# Reshaping a two-helix minibinder against a Fusobacterium Rrf2 regulator

A tyrosine on a target loop marked one end of this site, beside a helix lined with leucines and a methionine. The target was an Rrf2 family transcriptional regulator from Fusobacterium, possibly just one domain of it, and the binder was an 89-residue miniprotein. All the structures were models, and every binding outcome was computed from them rather than measured.

Target sequence: MKLIQETTSAIKIISYLKTLAPGEIANAREISEKENLSLKFTLKILRKLCNHEIAQSYRGIKGGFCLIKEKISIYELGKIFQQDLKLTNNFESSTYSENIKEKLKEAEKLMQTLLDTITI

Starting binder: SAEEAEQAAEEAEQDAFFDELMADIDEALAEAQAREAAGEDVGEQRRAIRELRQLKRDVRKKRRKVRTLNMFRRLTLPPKLRRRRARNQ

Co-folded model of the target and the binder:
């Protein structure tokens, strides 16, 4: 499975922020340079991370970003960036037997479990 | 190692699960095709055939994703990525 660029870039940004000492923050330019991303794209990802309470922003001349979540899974990041994790197009069909429906739910749980075991 | 054998057993169980799911879909597909050929509820059976074929494609895609994730899990995070999480200060 190939992760979309937003998800892989978020992984890079989070990994960098995890290297900061306690109380330390990093501005978006520093992050973008360290992870070889554009400043605009880095800000886009950081805003999403803040909106989902993974990171926190601080205003001012010495402002920047830090992580507030200790651990996050690939599943959580995939959901935030709307990576497709579903087996079907959101329909339960009367065509499917109950046995097929149960196995489809099990397959989705299997995918979620695998994505949840890979954390950063 | 015991860890490698345990993961291989989990992956084999996952493959067997998908084989069973595909077999169930194939059985439903064959039944719908037989009813269509017999003239029973033809419109409904044609719709069911289309839906089951699409479901089969979707399940194949997810099976490939599961296999990719298992490959990532076997490799774990690359040593350099883990070192960046632990060392890069």
């Amino acid at each position: 499975m190939k992760l979309i660029q937003e998800t892989t870039s978020a992984i890079k940004i989070i990994s960098y922020l995890k290297t900061l000492a306690p109380g330390e923050i990093a501005n978006a330019r520093e992050i973008s340079e360290k992870e070889n991303l554009s400043l605009k794209f880095t800000l886009k990802i950081l805003r999403k991370l803040c909106n989902h309470e993974i990171a926190q922003s601080y205003r001012g001349i010495k402002g920047g970003f830090c992580l507030i979540k200790e651990k996050i899974s690939i599943y959580e990041l995939g959901k935030i960036f709307q990576q497709d994790l579903k087996l079907t197009n959101n329909f339960e069909s009367s065509t499917y037997s109950e046995n097929i429906k149960e196995k489809l739910k099990e397959a989705e749980k299997l995918m979620q479990t695998l994505l949840d075991t890979i954390t950063i | 190692s015991a860890e490698e054998a345990e993961q291989a057993a989990e992956e084999a169980e996952q493959d067997a699960f998908f084989d069973e799911l595909m077999a169930d879909i194939d059985e439903a597909l064959a039944e719908a095709q037989a009813r269509e050929a017999a003239g029973e509820d033809v419109g409904e059976q044609r719709r069911a055939i289309r839906e089951l074929r699409q479901l089969k494609r979707d399940v194949r895609k997810k099976r490939r994703k599961v296999r990719t994730l298992n490959m990532f899990r076997r490799l774990t995070l690359p040593p350099k990525l883990r070192r960046r999480r632990a060392r890069n200060q």

Each round changed the running best, which at first was the starting binder, and was compared with it.

## The far end of helix 2 and the face of helix 1

When L69A/P79L was applied in round 1, predicted binding strengthened, and this became the running best. Leu69 had rested against target Met111, Leu114 and Leu115, while alanine reached only Met111. Pro79 had made no lasting contact, but leucine met target Ser15. Replacing proline may also have steadied helix 2, although the binder shifted position and neither change could be credited alone.

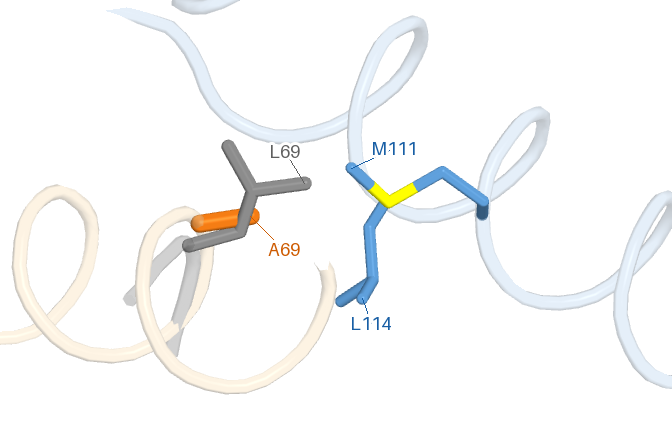
L69A near target Met111 and Leu114, with the old binder laid onto the new pose, the old side chain gray, the new one orange and target residues blue. Here and below, any dashes link polar atoms that lie close in one sampled model; the text goes by what most predictions agree on, which may be fewer bonds.

Versus the running best, round 2's F18W/L79W was predicted to bind worse. On helix 1, tryptophan kept Phe18's contact with target Ala107 but lost Leu110. Trp79 added target Ile120 to Ser15, while binder Lys62 lost its hydrogen bond to the target Thr88 backbone. The larger rings may have disturbed the fit.

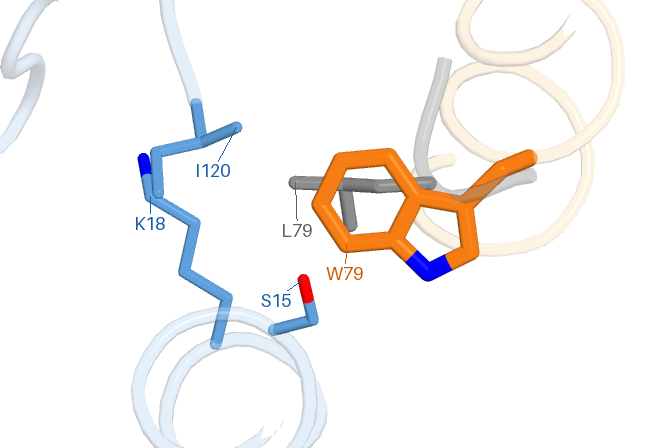
L79W with target Ser15, Lys18 and Ile120.

With L21V in round 3, the binder was expected to hold the target more loosely. Leu21 had lain against target Lys103 and Leu104, whereas valine only grazed Leu104. Valine is just as nonpolar but shorter, so this helix 1 position probably needed leucine's reach.

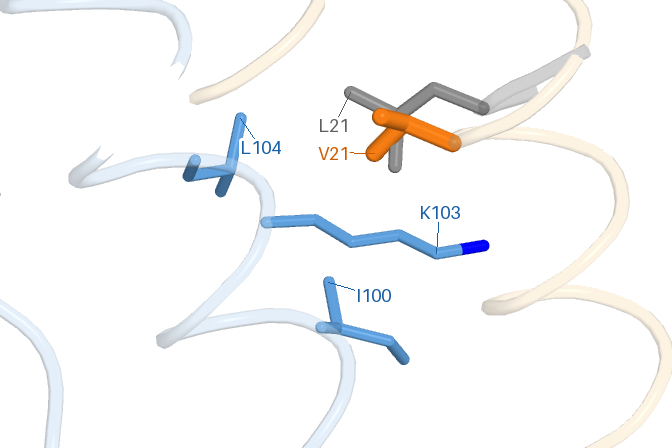
L21V with target Ile100, Lys103 and Leu104.

Round 4 tested E20R/R73F, and the computed verdict was a large loss. Position 20 only brushed target Lys103 either way, and Phe73 touched target Ile118 as arginine had. Binder Leu75 lost target Ile11. Placing a positive charge near Lys103 may have hurt, but the contacts did not explain so large a drop.

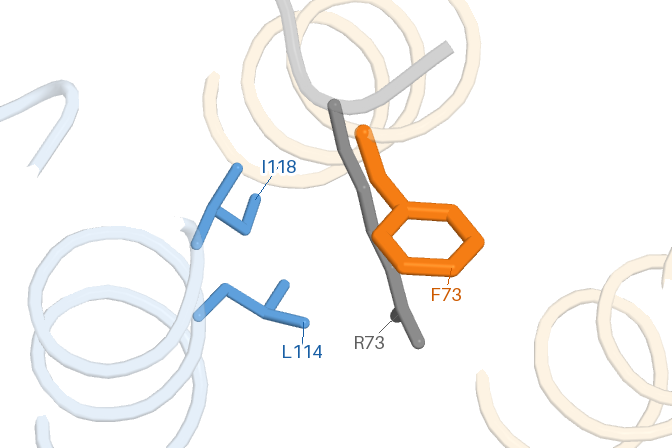
R73F with target Leu114 and Ile118.

## The Tyr96 loop and the middle of the interface

In round 5, L55E/T68Y made the binder a far weaker partner in the prediction. Leu55, on helix 2, had nestled against target Tyr96 and Leu104, and glutamate kept only Leu104. Further along, position 68 traded target Leu85 for Ile4. A carboxylate is costly to bury among nonpolar side chains, which made Glu55 a plausible culprit, though it was not tested alone.

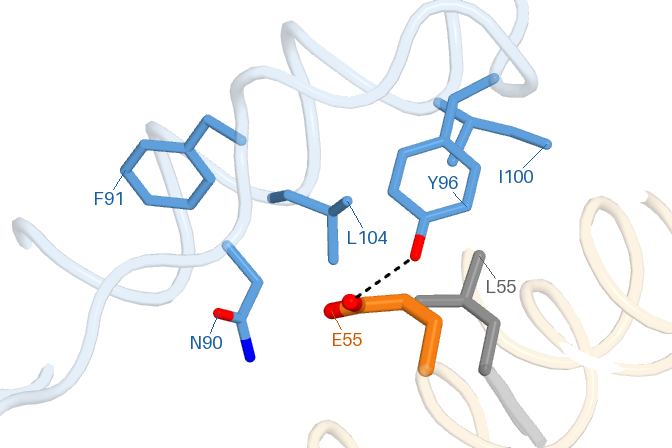
L55E with target Phe91, Tyr96, Ile100 and Leu104.

The predicted outcome of round 6, K62Q/R73M, was a loss of binding. Gln62 kept the hydrogen bond to the target Thr88 backbone, added one to its side chain, and exchanged Leu87 for Met111. Met73 stayed against target Ile118. Both changes removed a positive charge, but the local contacts offered no clear reason for the decline.

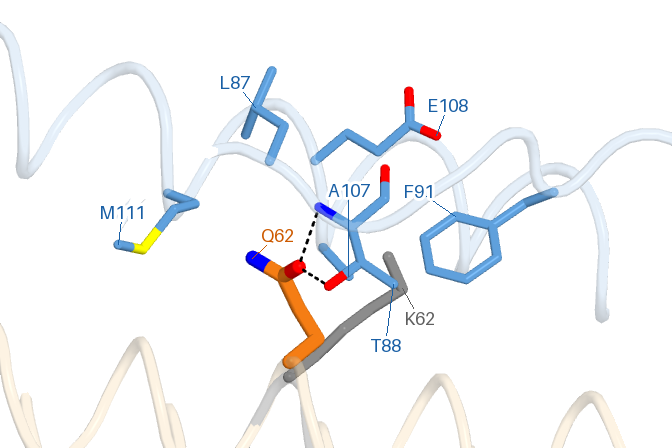
K62Q with target Leu87, Thr88 and Met111.

When Q14T/D24L was applied to helix 1 in round 7, predicted binding weakened sharply. Gln14 had touched target Leu110. Asp24 had hydrogen-bonded to target Asn99, leaned on Ile100 and formed a salt bridge with Lys103. The variant could not be placed reliably, so its contacts were unknown. Leucine can make neither of those polar interactions, a likely explanation that left the share of Thr14 unresolved.

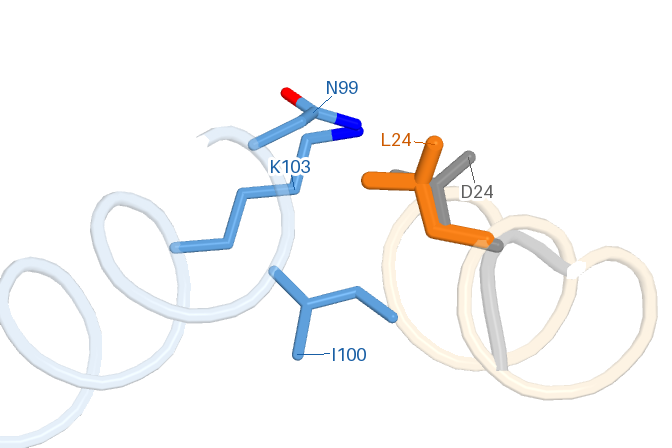
D24L near target Asn99, Ile100 and Lys103, with the variant laid onto the earlier design's pose.

Versus the running best, K62F/K65L bound worse in the round 8 model. Phe62 met target Leu87, Ala107 and Met111 but could not hydrogen-bond to Thr88. Lys65 had lain along target Asp84, Leu85 and Leu87, with a salt bridge to Asp84 and a hydrogen bond to the Lys86 backbone. Leucine merely skimmed Met111, and the binder shifted. That loop seemed to suit lysine's long stem and charged tip.

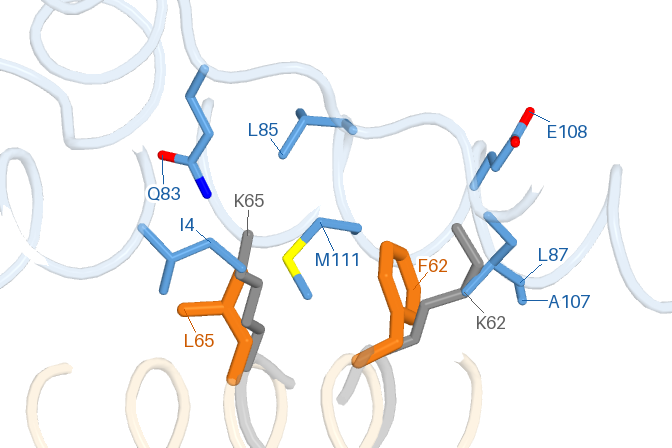
K62F/K65L near target Leu85, Leu87, Ala107 and Met111, with the old binder laid onto the new pose.

## Helix 2 from the Ile11 patch to the Tyr96 loop

Once T76V was introduced in round 9, the binder was predicted to grip more tightly, and the change was carried forward. Thr76 had only brushed target Ile11, Thr119 and Ile120, while valine settled against Ile11, Ile118 and Ile120. Swapping a hydroxyl for a methyl at nearly constant size probably suited this isoleucine cluster. Binder Lys80 and Arg83 also gained hydrogen bonds to target Thr119 and Ser15, respectively.

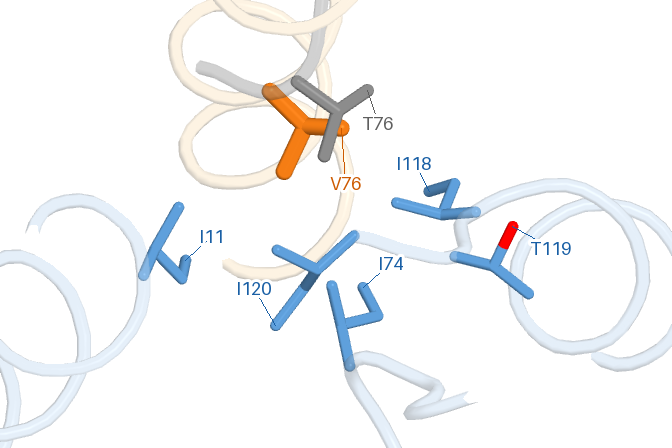
T76V with target Ile11, Ile118, Thr119 and Ile120.

Round 10 tested L55W, and the computed verdict was a large loss. Tryptophan reached target Phe91, Ile100, Lys101 and Leu104 but gave up Tyr96, which now met other binder residues. Binder Glu51 lost its hydrogen bonds to target Ser93 and Thr95. Together with the glutamate result, this suggested a space that suited a nonpolar side chain of moderate size.

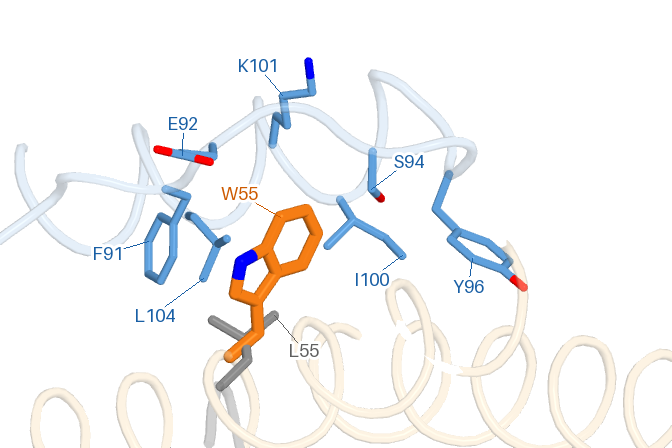
L55W with target Phe91, Tyr96, Ile100 and Leu104.

In round 11, A69L/P78R made the binder a far stronger partner in the prediction, and it became the running best. Ala69 had by then touched target Met111 and Leu114, and the restored leucine lay against Leu85, Leu114 and Leu115. Binder Lys62 gained a salt bridge to target Glu108. Position 78 made no lasting contact before or after, though losing proline may have favored the helix. Better filling at 69 and a steadier backbone were both plausible, and they could not be separated.

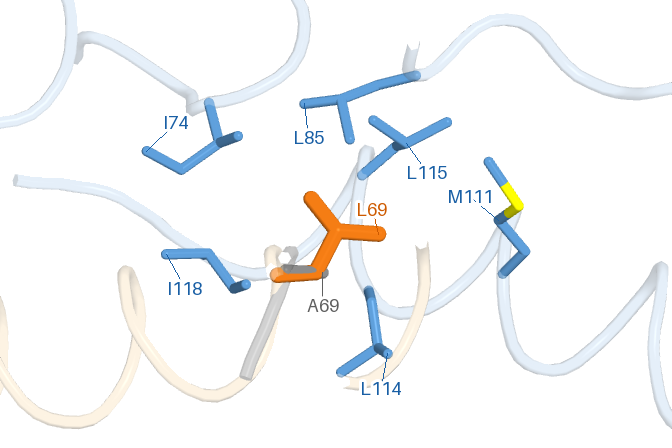
A69L with target Leu85, Met111, Leu114 and Leu115.

The predicted outcome of round 12, F72I/R82Q, was a loss of binding. Phe72 had spanned target Thr7, Thr8, Ile11, Ile74 and Leu85, whereas isoleucine reached only Ile4 and Ile74. Gln82 lost arginine's salt bridge to target Glu35. Either the poorer coverage or the missing charge pair could have been responsible.

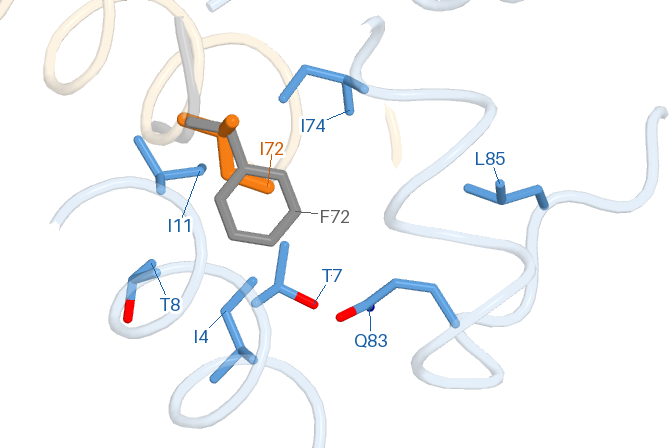
F72I with target Ile4, Thr7, Thr8, Ile11, Ile74 and Leu85.

When L69K/R73Q was applied in round 13, predicted binding weakened greatly. Lys69 left target Leu85, Leu114 and Leu115 for Ile74 and Ile118. Gln73 kept target Ile118 but lost Leu114. Position 69 had accepted both alanine and leucine, so a charge in that greasy hollow was a likely problem, although glutamine may have contributed.

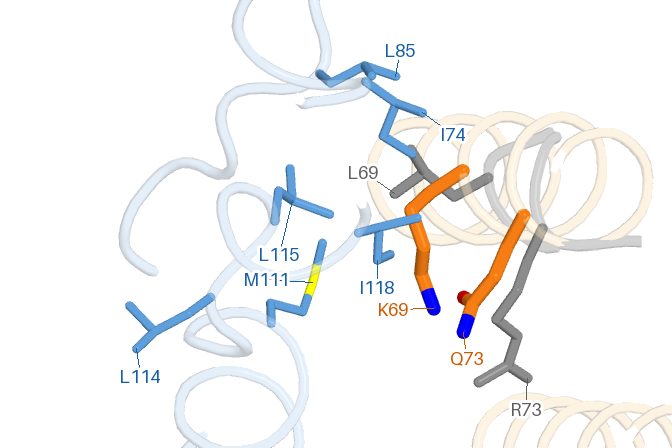
L69K/R73Q with target Ile74, Leu85, Leu114, Leu115 and Ile118.

Versus the running best, round 14's K62L/F72L was predicted to bind about equally well and was not kept. Leu62 retained target Phe91, Ala107 and Met111 without the polar links to Thr88 and Glu108. Leu72 held target Thr7, Ile11 and Ile74 and added Ile4, while losing Thr8 and Leu85. Leucine preserved more of that patch than isoleucine had, so a ring appeared optional, unless the two changes offset each other.

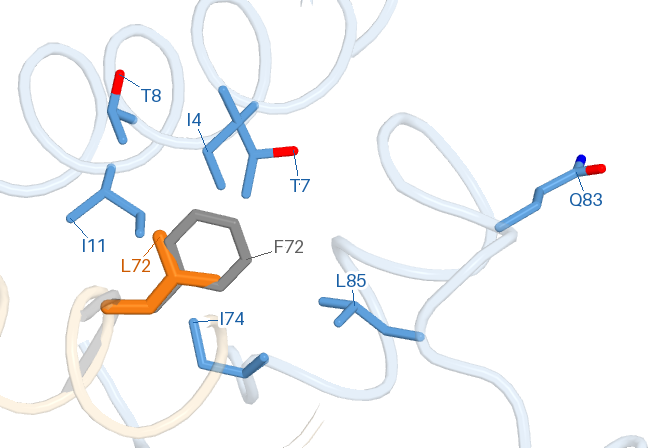
F72L with target Ile4, Thr7, Ile11 and Ile74.

With R73K/K80Q in round 15, the binder was expected to hold the target much as before, and the running best stayed. Lys73 kept target Ile118 and lost Leu114. Gln80 only grazed target Thr119, giving up the backbone hydrogen bond there and the contact with Ile120, so those looked dispensable. Lysine was the only replacement at 73 that kept the charge and the only one without a predicted loss, though each came with a second change.

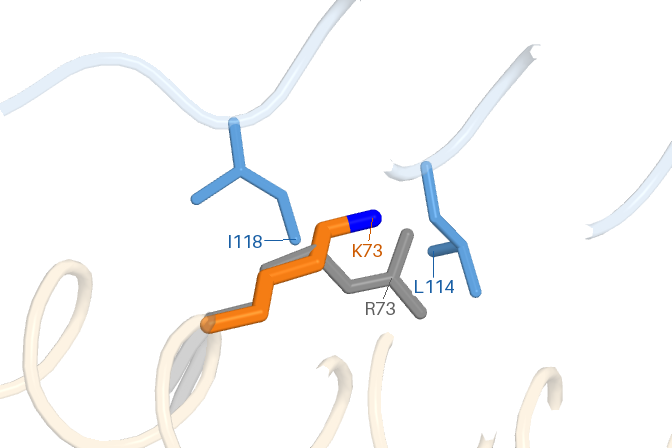
R73K with target Leu114 and Ile118.

## Around Ala107 and Phe91

Round 16 tested F17G/F18L, and the computed verdict was a loss. Phe17 had covered target Lys103, Glu106 and Ala107, and glycine kept no lasting contact. Leu18 hardly reached Ala107, where Phe18 had rested. The rings probably covered the flat surface around that small alanine, and glycine may also have loosened helix 1.

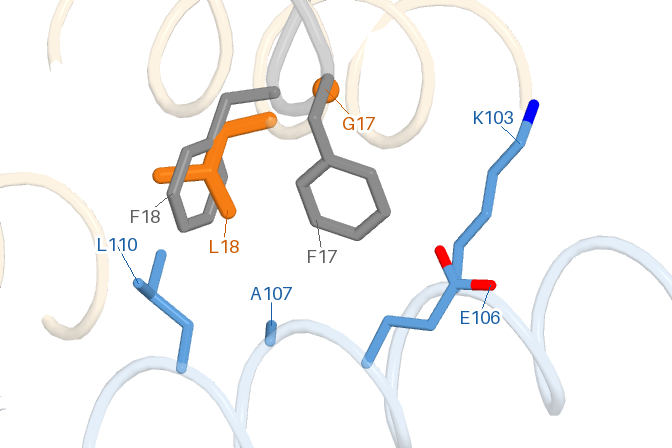
F17G/F18L with target Lys103, Glu106, Ala107 and Leu110.

In round 17, E51D left the binder about as potent in the prediction and was set aside. Glu51 had hydrogen-bonded to target Ser93 and Thr95. The shorter aspartate kept Ser93, lost Thr95 and touched Phe91. Either acid seemed able to serve this polar stretch of the loop.

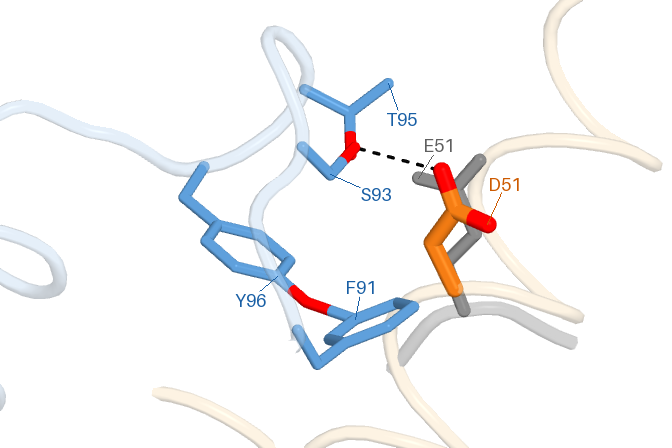
E51D with target Phe91, Ser93 and Thr95.

The predicted outcome of round 18, K62M, was no real change in binding, and it was not adopted. Methionine kept target Phe91 and Ala107 and traded Met111 for Leu87, dropping the Thr88 hydrogen bond and Glu108 salt bridge. As with leucine, nonpolar contact apparently could stand in for lysine's polar links. The losses with glutamine and phenylalanine had come in paired changes on an earlier design.

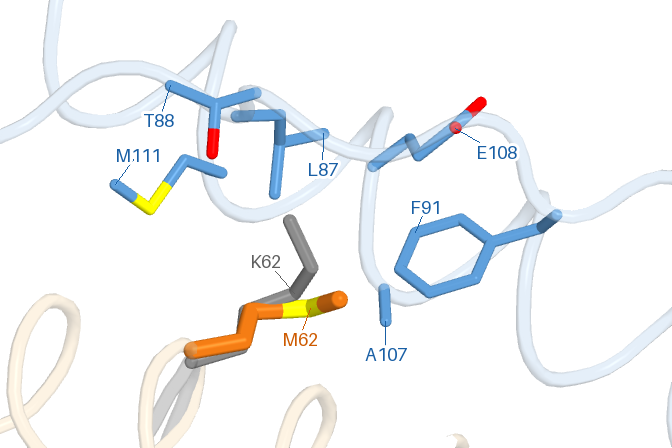
K62M with target Leu87, Phe91, Ala107 and Glu108.

## The whole interface

The best design was the one from round 11, predicted to bind far better than the start and with a confidently modelled interface. Its net changes were T76V/P78R/P79L, since position 69 had returned to leucine.

Final binder: SAEEAEQAAEEAEQDAFFDELMADIDEALAEAQAREAAGEDVGEQRRAIRELRQLKRDVRKKRRKVRTLNMFRRLVLRLKLRRRRARNQ

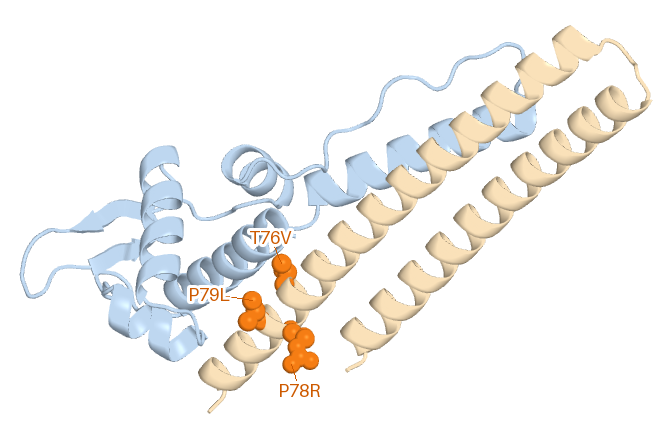
The final complex, with the target pale blue, the binder pale orange and side chains that differ from the start as orange spheres.

The predictions favored well-fitted nonpolar side chains along both binder helices. The clearest evidence came from single changes: leucine at 21 against target Lys103 and Leu104, leucine at 55 against Tyr96 and Leu104, and valine at 76 among Ile11, Ile118 and Ile120. Paired changes also supported phenylalanines at 17 and 18 over target Ala107, leucine at 69 beside Leu114 and Leu115, phenylalanine or leucine at 72 near Ile11 and Ile74, and leucine at 79.

Around that core, the models favored binder Asp24, Lys65 and Arg82 opposite target Lys103, Asp84 and Glu35, respectively, and a positive residue at 73, though none was tested alone. Position 51 accepted either acid, 62 accepted lysine, methionine or leucine, and 80 tolerated glutamine.

The predictions argued against shortening Leu21, putting tryptophan at 55, or placing a charge at 55 or 69. Less directly, they argued against prolines at 78 and 79, where helix 2 ran alongside the target.